# Redesigning a minibinder for a Bacillales restriction endonuclease

The target is a restriction endonuclease from Bacillales: MKLFTYNHHLGAQAIPDNVLQPLIESSETIQFKIKKGCAPSLRETIKRQIQLQGWSEEIKVDKSNKITITSMKDNVGLCLQTGNVGRFYADMLKLQTLYLNGKIDSGIVIIPTNNAAKIMGGNLANYERFIRELDLYKKIITIPIHVIGIEE

Starting binder: MSDTLNVRATATVPDAAGRERVPLTLKRIRADGPFLTFETEDGNVFAVRVARASASARRRLRFLLRQFRSLSPADRRELRRLLRLARRAR

In silico complex, binder last:
Amino acid sequence: MKLFTYNHHLGAQAIPDNVLQPLIESSETIQFKIKKGCAPSLRETIKRQIQLQGWSEEIKVDKSNKITITSMKDNVGLCLQTGNVGRFYADMLKLQTLYLNGKIDSGIVIIPTNNAAKIMGGNLANYERFIRELDLYKKIITIPIHVIGIEE
Amino acid sequence: MSDTLNVRATATVPDAAGRERVPLTLKRIRADGPFLTFETEDGNVFAVRVARASASARRRLRFLLRQFRSLSPADRRELRRLLRLARRAR
Repeated sequence: MKLFTYNHHLGAQAIPDNVLQPLIESSETIQFKIKKGCAPSLRETIKRQIQLQGWSEEIKVDKSNKITITSMKDNVGLCLQTGNVGRFYADMLKLQTLYLNGKIDSGIVIIPTNNAAKIMGGNLANYERFIRELDLYKKIITIPIHVIGIEE
Repeated sequence: MSDTLNVRATATVPDAAGRERVPLTLKRIRADGPFLTFETEDGNVFAVRVARASASARRRLRFLLRQFRSLSPADRRELRRLLRLARRAR
């Protein structure tokens, strides 16, 4: 897939190369047709690829709740966002909470570009909006994040 | 006892897109609980955990300290004090 990257607070620097580089390379090799309603299939395709690299199953932000992030590897939290626009605020807060609690040192967010999101459905979260709002909240969301926008 | 060091130091770091290196002016270093934060004039905040730091966090701290070599001896002494303050935090 085609990738676009953005570094929130020098996000890529905070991620071990042996965690980030395999993720980038494997994501670039994924061939996936972006079409209306593809979000569940796209999500499962990406989750399968990262599991082959040793990324975990879902990680609880809090043991007493069903609040989770997609995965974790080597103190790096990962959120895969294929849902509605409002959901990416929760990704920011979940990553920040795990960071403040010492569970992770950095985050990755994988999210469709605006072009891909428009094809996939209405009111989906997108890369361009996410990075703009991360910058808006940069004094609040202090965890370093590497953001990966994806499209066909 | 201040938890803040106001400075003016310059570095060159990758931009947000990672495509080029850009100048960055440090404005403030602060101990914030177990974290040390580096605030720049353009509003970036580079935080790193110092208390009970992982290998990744220690590597990030070393990286950030290397970027701001122009600190005066007095500022370096104050930075060491802020580091000790953050290391002792819970």

All structures and binding changes here are computed predictions, not laboratory observations.

## Round 1: Q67F

Q: How does the binder replacement Q67F alter the predicted interaction?

A: It is greatly diminished, so the starting design remains the template, meaning the best design so far. Neither glutamine nor phenylalanine at this helix position holds a steady target contact, so the contacts do not explain the loss.

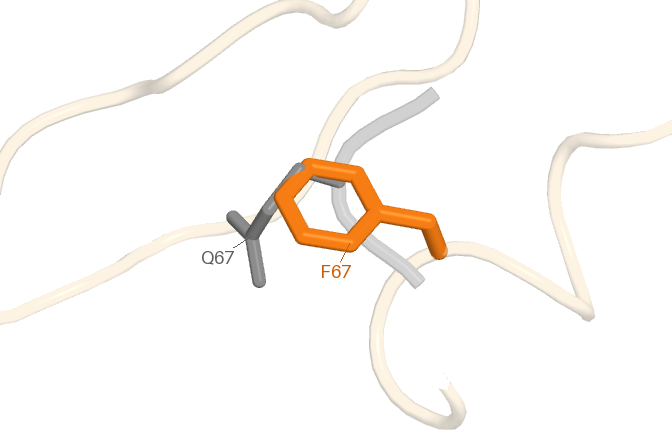
Q67F, old side chain gray and new orange, with no target residue (otherwise blue) near enough to draw. In every panel, a dashed line is a polar contact in that particular model; the text follows the consensus of the predictions, so the two can differ.

## Round 2: F35A+S54R+F63G

Q: True or false: would F35A+S54R+F63G outperform the template?

A: False, it is predicted to bind far worse. In the template, F35 on strand 3 rests against target Y99 and L100, loop residue S54 hydrogen-bonds to target D105, and helix residue F63 covers target L10 and Q13. The variant cannot be placed reliably. Losing two aromatic rings may be costly, but no single replacement can be blamed.

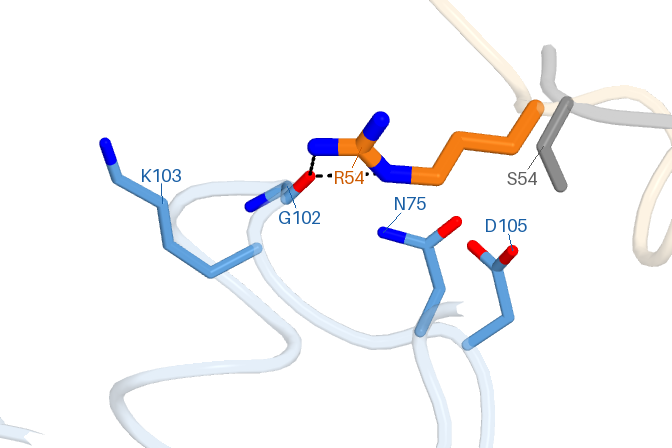
S54R with target N75, G102, K103 and D105.

## Round 3: F63Q

Q: Is the binder worse than the template after F63Q alone?

A: Yes, its predicted binding is much worse. The ring that lies against target L10 and Q13 is gone, and no dependable binding arrangement emerges. Flexible, polar glutamine is probably a poor substitute for that broad nonpolar surface.

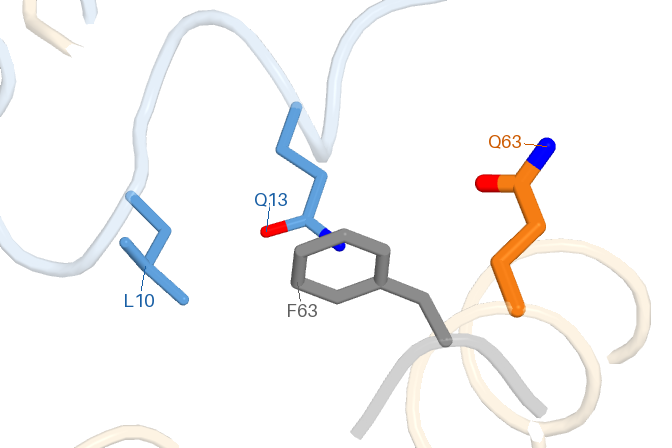
F63Q with target L10 and Q13.

## Round 4: N44Q+S54T+L71I

Q: What does N44Q+S54T+L71I do to the modelled interaction?

A: It enhances it, and all three replacements enter the template. T54 keeps serine's hydroxyl and its hydrogen bond to target D105. On strand 4, N44 grazes target H9 and K138, whereas Q44 grazes only H9. Loop position 71 has no lasting contact either way. Binder V45 also gains packing against target T142, but the credit cannot be divided.

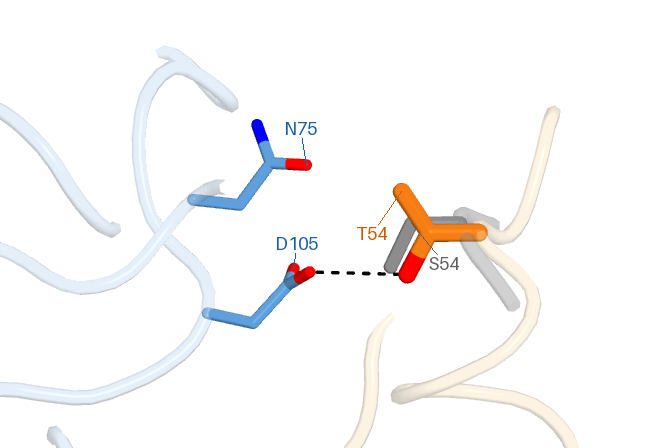
S54T with target N75 and D105.

## Round 5: G18N+A47G+V48I

Q: True or false: would G18N+A47G+V48I beat the template?

A: False, it is expected to fall far short. On strand 4, G47 keeps the backbone hydrogen bond to target Y99 but loses alanine's packing, while position 48 still only brushes that tyrosine. Loop position 18 trades a light touch on target N7 for a hydrogen bond to target T5. Despite new contacts elsewhere, binder A16 loses its hold on target Y6 and N7, which may contribute.

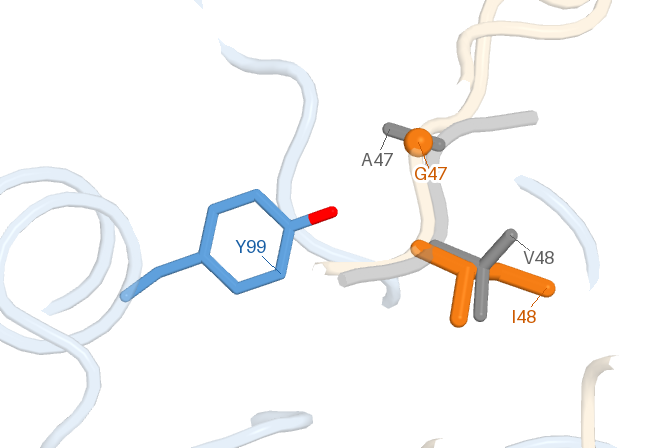
A47G+V48I with target Y99.

## Round 6: F63L

Q: Does F63L make a worse binder than the template?

A: Yes, far worse in the prediction. F63 leans on target Q13, but L63 finds no steady partner. Binder D42, V45 and S56 also lose contacts with target K138, T142 and A14, respectively. Since leucine and glutamine both fare badly, the ring's size and shape seem to matter beyond hydrophobicity.

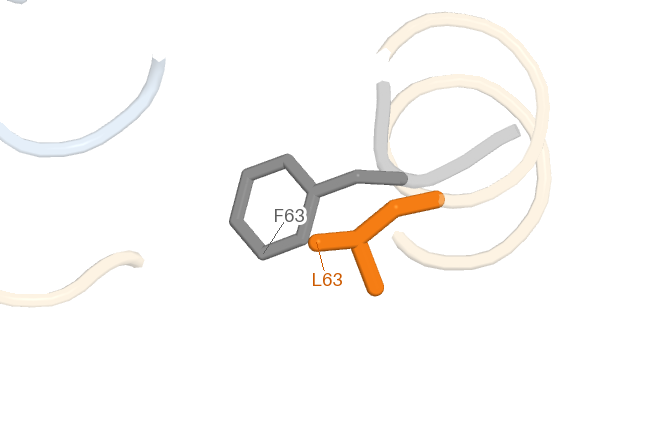
F63L, with the old binder overlaid on the new pose and no target residue near enough to draw.

## Round 7: L64R

Q: How does L64R change the computed interaction?

A: It weakens it sharply. Helix residue L64 only skims target L10, whereas R64 hydrogen-bonds to target H9, L10 and Q13 and lies against A14 and P144. These are binder R60's partners in the template, and the binder now sits differently. The new arginine may be taking over an occupied site.

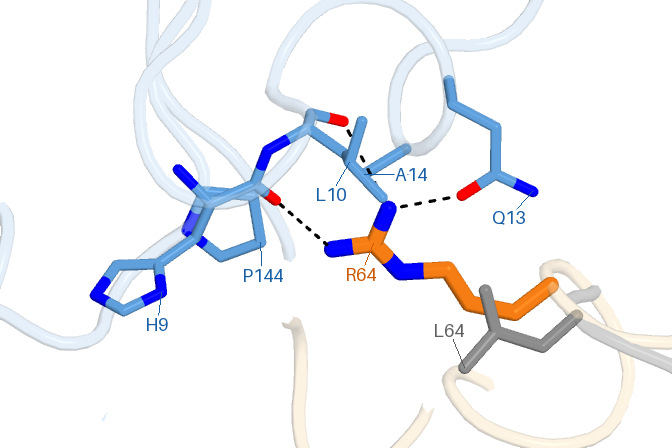
L64R with target H9, L10, Q13, A14 and P144, the old binder overlaid on the new pose.

## Round 8: V45I

Q: True or false: would V45I bind better than the template?

A: True, it is predicted to bind better and becomes the template. This strand 4 position keeps its backbone hydrogen bond to target H9 and its packing against T142, and now reaches target K139. Isoleucine's extra carbon plausibly meets the nonpolar stretch of that lysine.

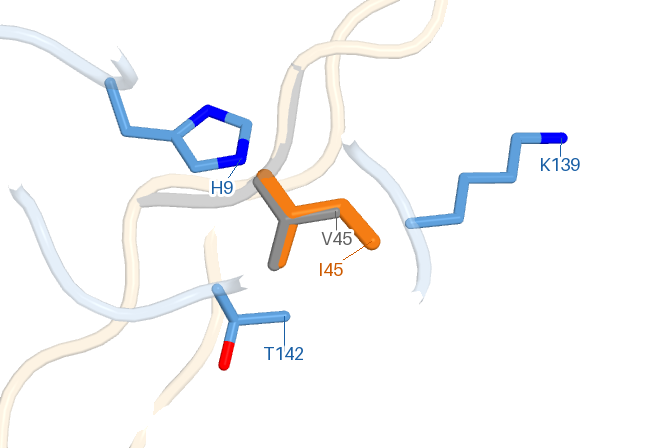
V45I with target H9, K139 and T142.

## Round 9: A16M+G43E+F63V

Q: Is binding poorer than the template's after A16M+G43E+F63V?

A: Yes, it is modelled as much poorer. Loop residue M16 keeps alanine's contacts with target Y6 and N7. On strand 4, E43 rests on target K139, which glycine hardly reaches. V63 still meets target Q13, and binder Q67 gains a bond to it, but binder R60 loses Q13 and its bond to target L10. That disruption may outweigh the gains, though its cause is not isolated.

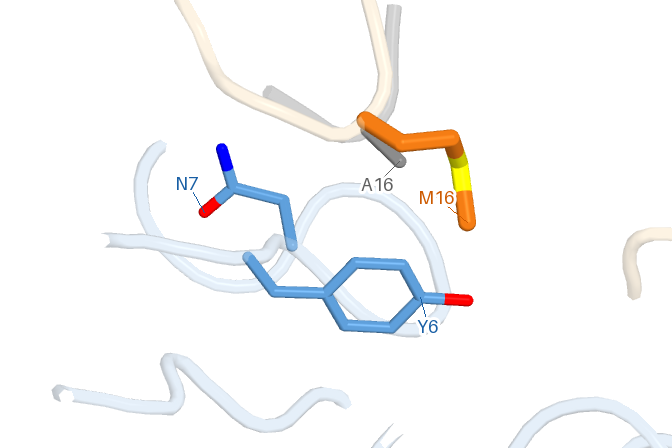
A16M with target Y6 and N7.

## Round 10: P14N+G43R+T54A

Q: What effect does P14N+G43R+T54A have on the predicted interaction?

A: It is greatly reduced. Position 14 on strand 1 goes from grazing target L10 to bonding with the backbone of target A12 and I15. R43 loses glycine's faint contacts, and A54, lacking a hydroxyl, leaves target D105 for L100. The binder shifts, shedding contacts with target L10, Y99 and K138, and the new bonds apparently cannot compensate.

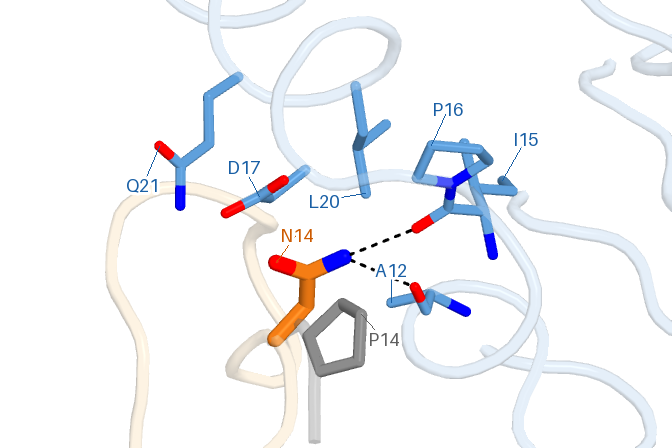
P14N near target A12, I15 and D17, the old binder overlaid on the new pose.

## Round 11: A16L+F35I+A47M

Q: True or false: would A16L+F35I+A47M surpass the template?

A: False, its computed binding is far weaker. L16 loses the backbone hydrogen bonds to target N7, I35 gives up the ring's packing against target Y99 and L100, and M47 leaves target Y99 for T142. Several anchors go at once, so their individual costs are unclear.

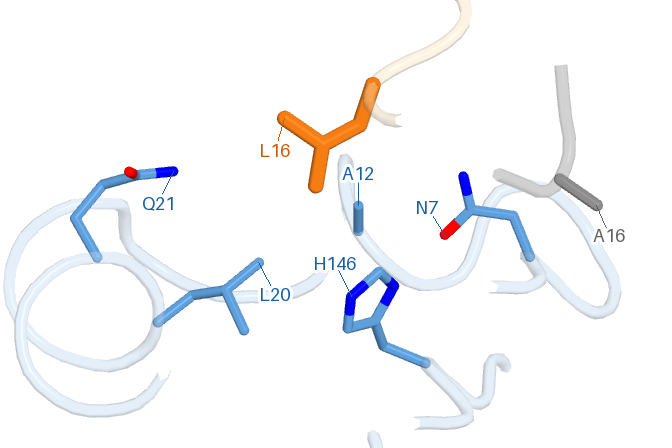
A16L near target N7, A12 and H146, the old binder overlaid on the new pose.

## Round 12: R60Q

Q: Does R60Q leave the binder worse than the template?

A: Yes, predicted binding drops steeply. From the helix, R60 hydrogen-bonds to target Q13 and the backbone of H9 and L10, while lying against Q13, A14 and P144. Q60 retains only the A14 packing. Glutamine probably lacks the reach and the array of hydrogen-bond donors this site needs.

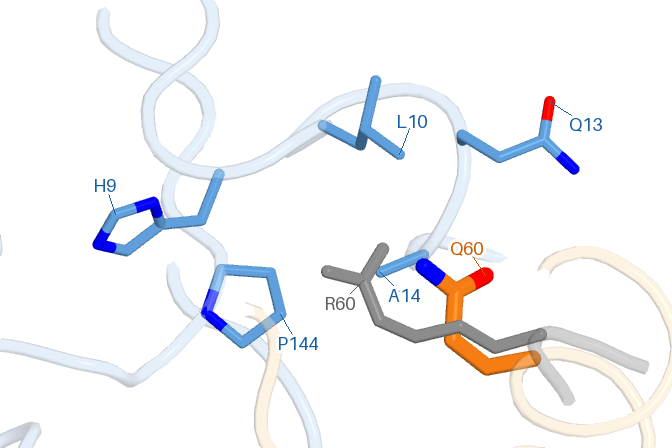
R60Q with target H9, L10, Q13, A14 and P144.

## Round 13: R49Y

Q: How does R49Y affect the modelled interaction?

A: It is strongly diminished. R49 on strand 4 hydrogen-bonds to the backbone of target L100. Y49 instead meets target T142, with the binder differently placed. A rigid ring may be unable to follow arginine's flexible path.

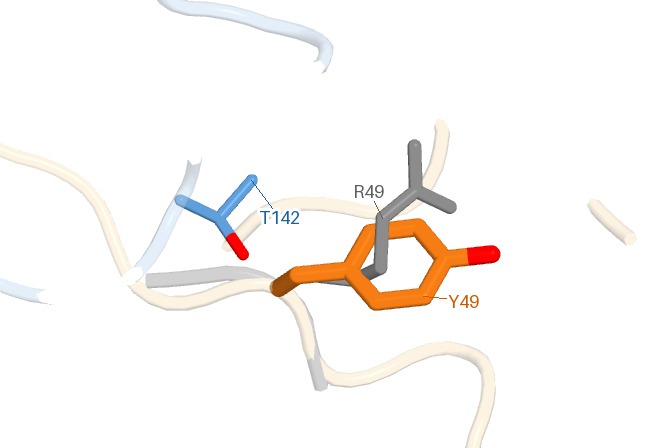
R49Y with target T142, the old binder overlaid on the new pose.

## Round 14: A47S

Q: True or false: would A47S outperform the template?

A: True, it is expected to bind better, and S47 joins the template. It preserves alanine's backbone hydrogen bond and packing with target Y99, and adds a side-chain hydrogen bond to the same residue. Serine seems small enough to supply a hydroxyl without crowding.

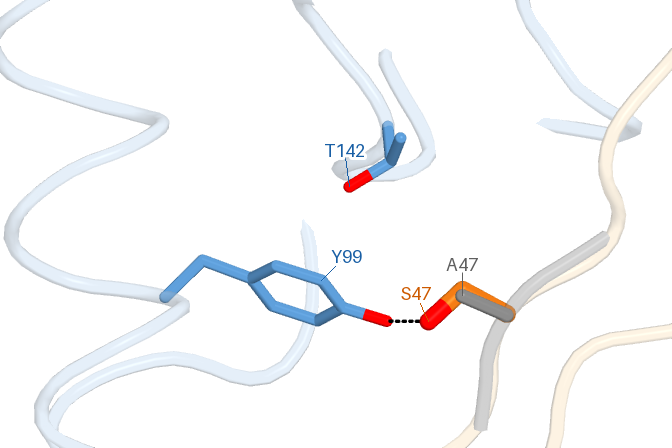
A47S with target Y99 and T142.

## Round 15: A17P+L36V+R60F

Q: Is A17P+L36V+R60F a worse binder than the template?

A: Yes, it is predicted to be much worse. In the template, loop residue A17 brushes target T5 and N7, L36 on strand 3 has no steady contact, and R60 bonds to target H9, L10 and Q13. The variant has no trustworthy placement. Phenylalanine cannot make arginine's side-chain bonds, but this round does not separate the three effects.

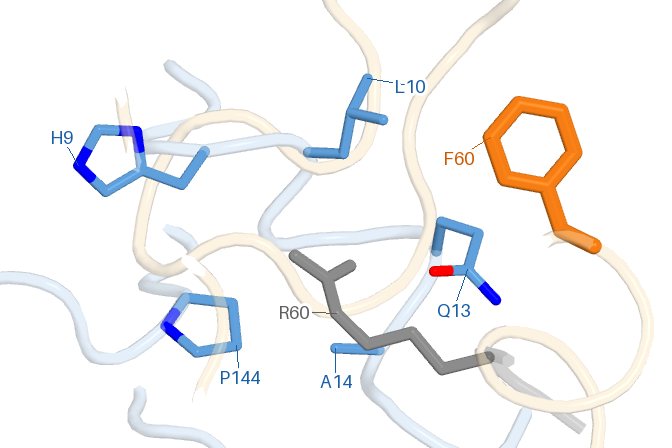
R60F with target H9, L10, Q13, A14 and P144, the variant overlaid on the template's pose.

## Round 16: R60F

Q: How does R60F alone alter the computed interaction?

A: It is diminished. F60 lies against target L10, Q13 and A14, but arginine's hydrogen bonds vanish. Binder R59 gains a bond to target I15, while binder S56 loses one to target A14. As with R60Q, packing alone appears insufficient.

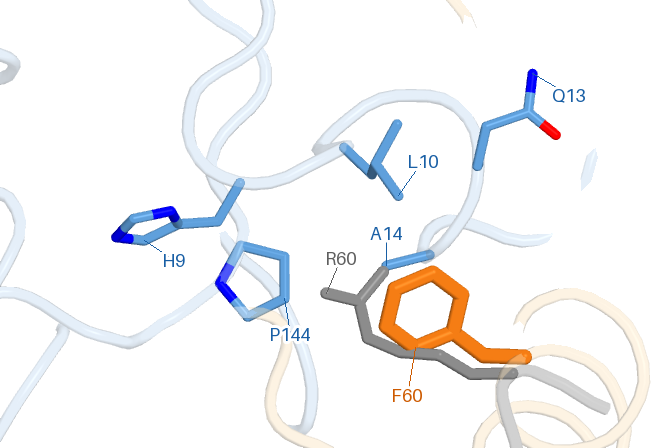
R60F with target H9, L10, Q13, A14 and P144.

## Round 17: A17P

Q: True or false: would A17P alone improve on the template?

A: False, it is predicted to bind worse. P17 loses alanine's light contacts, and neighboring A16 loses its packing against target Y6 and backbone bonds to N7, although binder D15 picks up a bond to N7. Proline's constrained backbone may distort the loop.

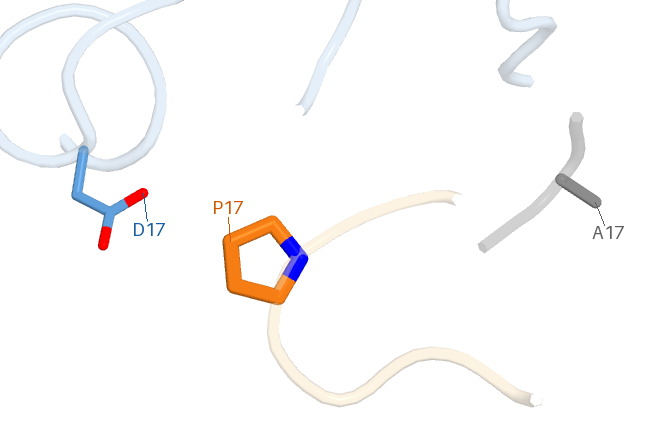
A17P with target D17, the old binder overlaid on the new pose.

## What this target wants

The best design carries N44Q+V45I+A47S+S54T+L71I and is predicted to bind far better than the start, with a confidently modelled interface.

Final binder: MSDTLNVRATATVPDAAGRERVPLTLKRIRADGPFLTFETEDGQIFSVRVARATASARRRLRFLLRQFRSISPADRRELRRLLRLARRAR

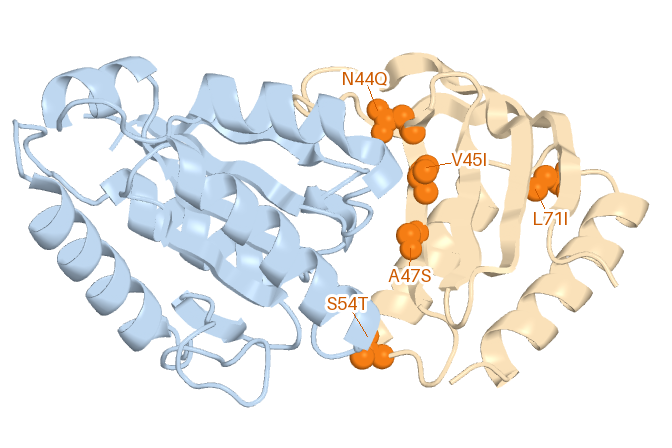
The final complex, target pale blue and binder pale orange, with side chains that differ from the start as orange spheres.

On the binder's helix, the predictions favor arginine at 60, bonding to target H9, L10 and Q13, and phenylalanine at 63 against target Q13. Along strand 4 they favor modest additions that preserve backbone hydrogen bonds: isoleucine at 45 reaching target K139, and serine at 47 bonding to target Y99. Arginine is preferred to tyrosine at 49, which ends up against target G102.

The favored design also has aromatic F35 on target Y99 and L100, nonpolar V13 and F46 on target L10, a small hydroxyl side chain at 54 for target D105, and A16's backbone paired with target N7, though none of these is tested alone.

The predictions argue against swapping out binder R60 or F63, adding an arginine at 64, or placing proline at 17. Phenylalanine at 67 is also disfavored, so even a position without steady target contacts is not necessarily free to change.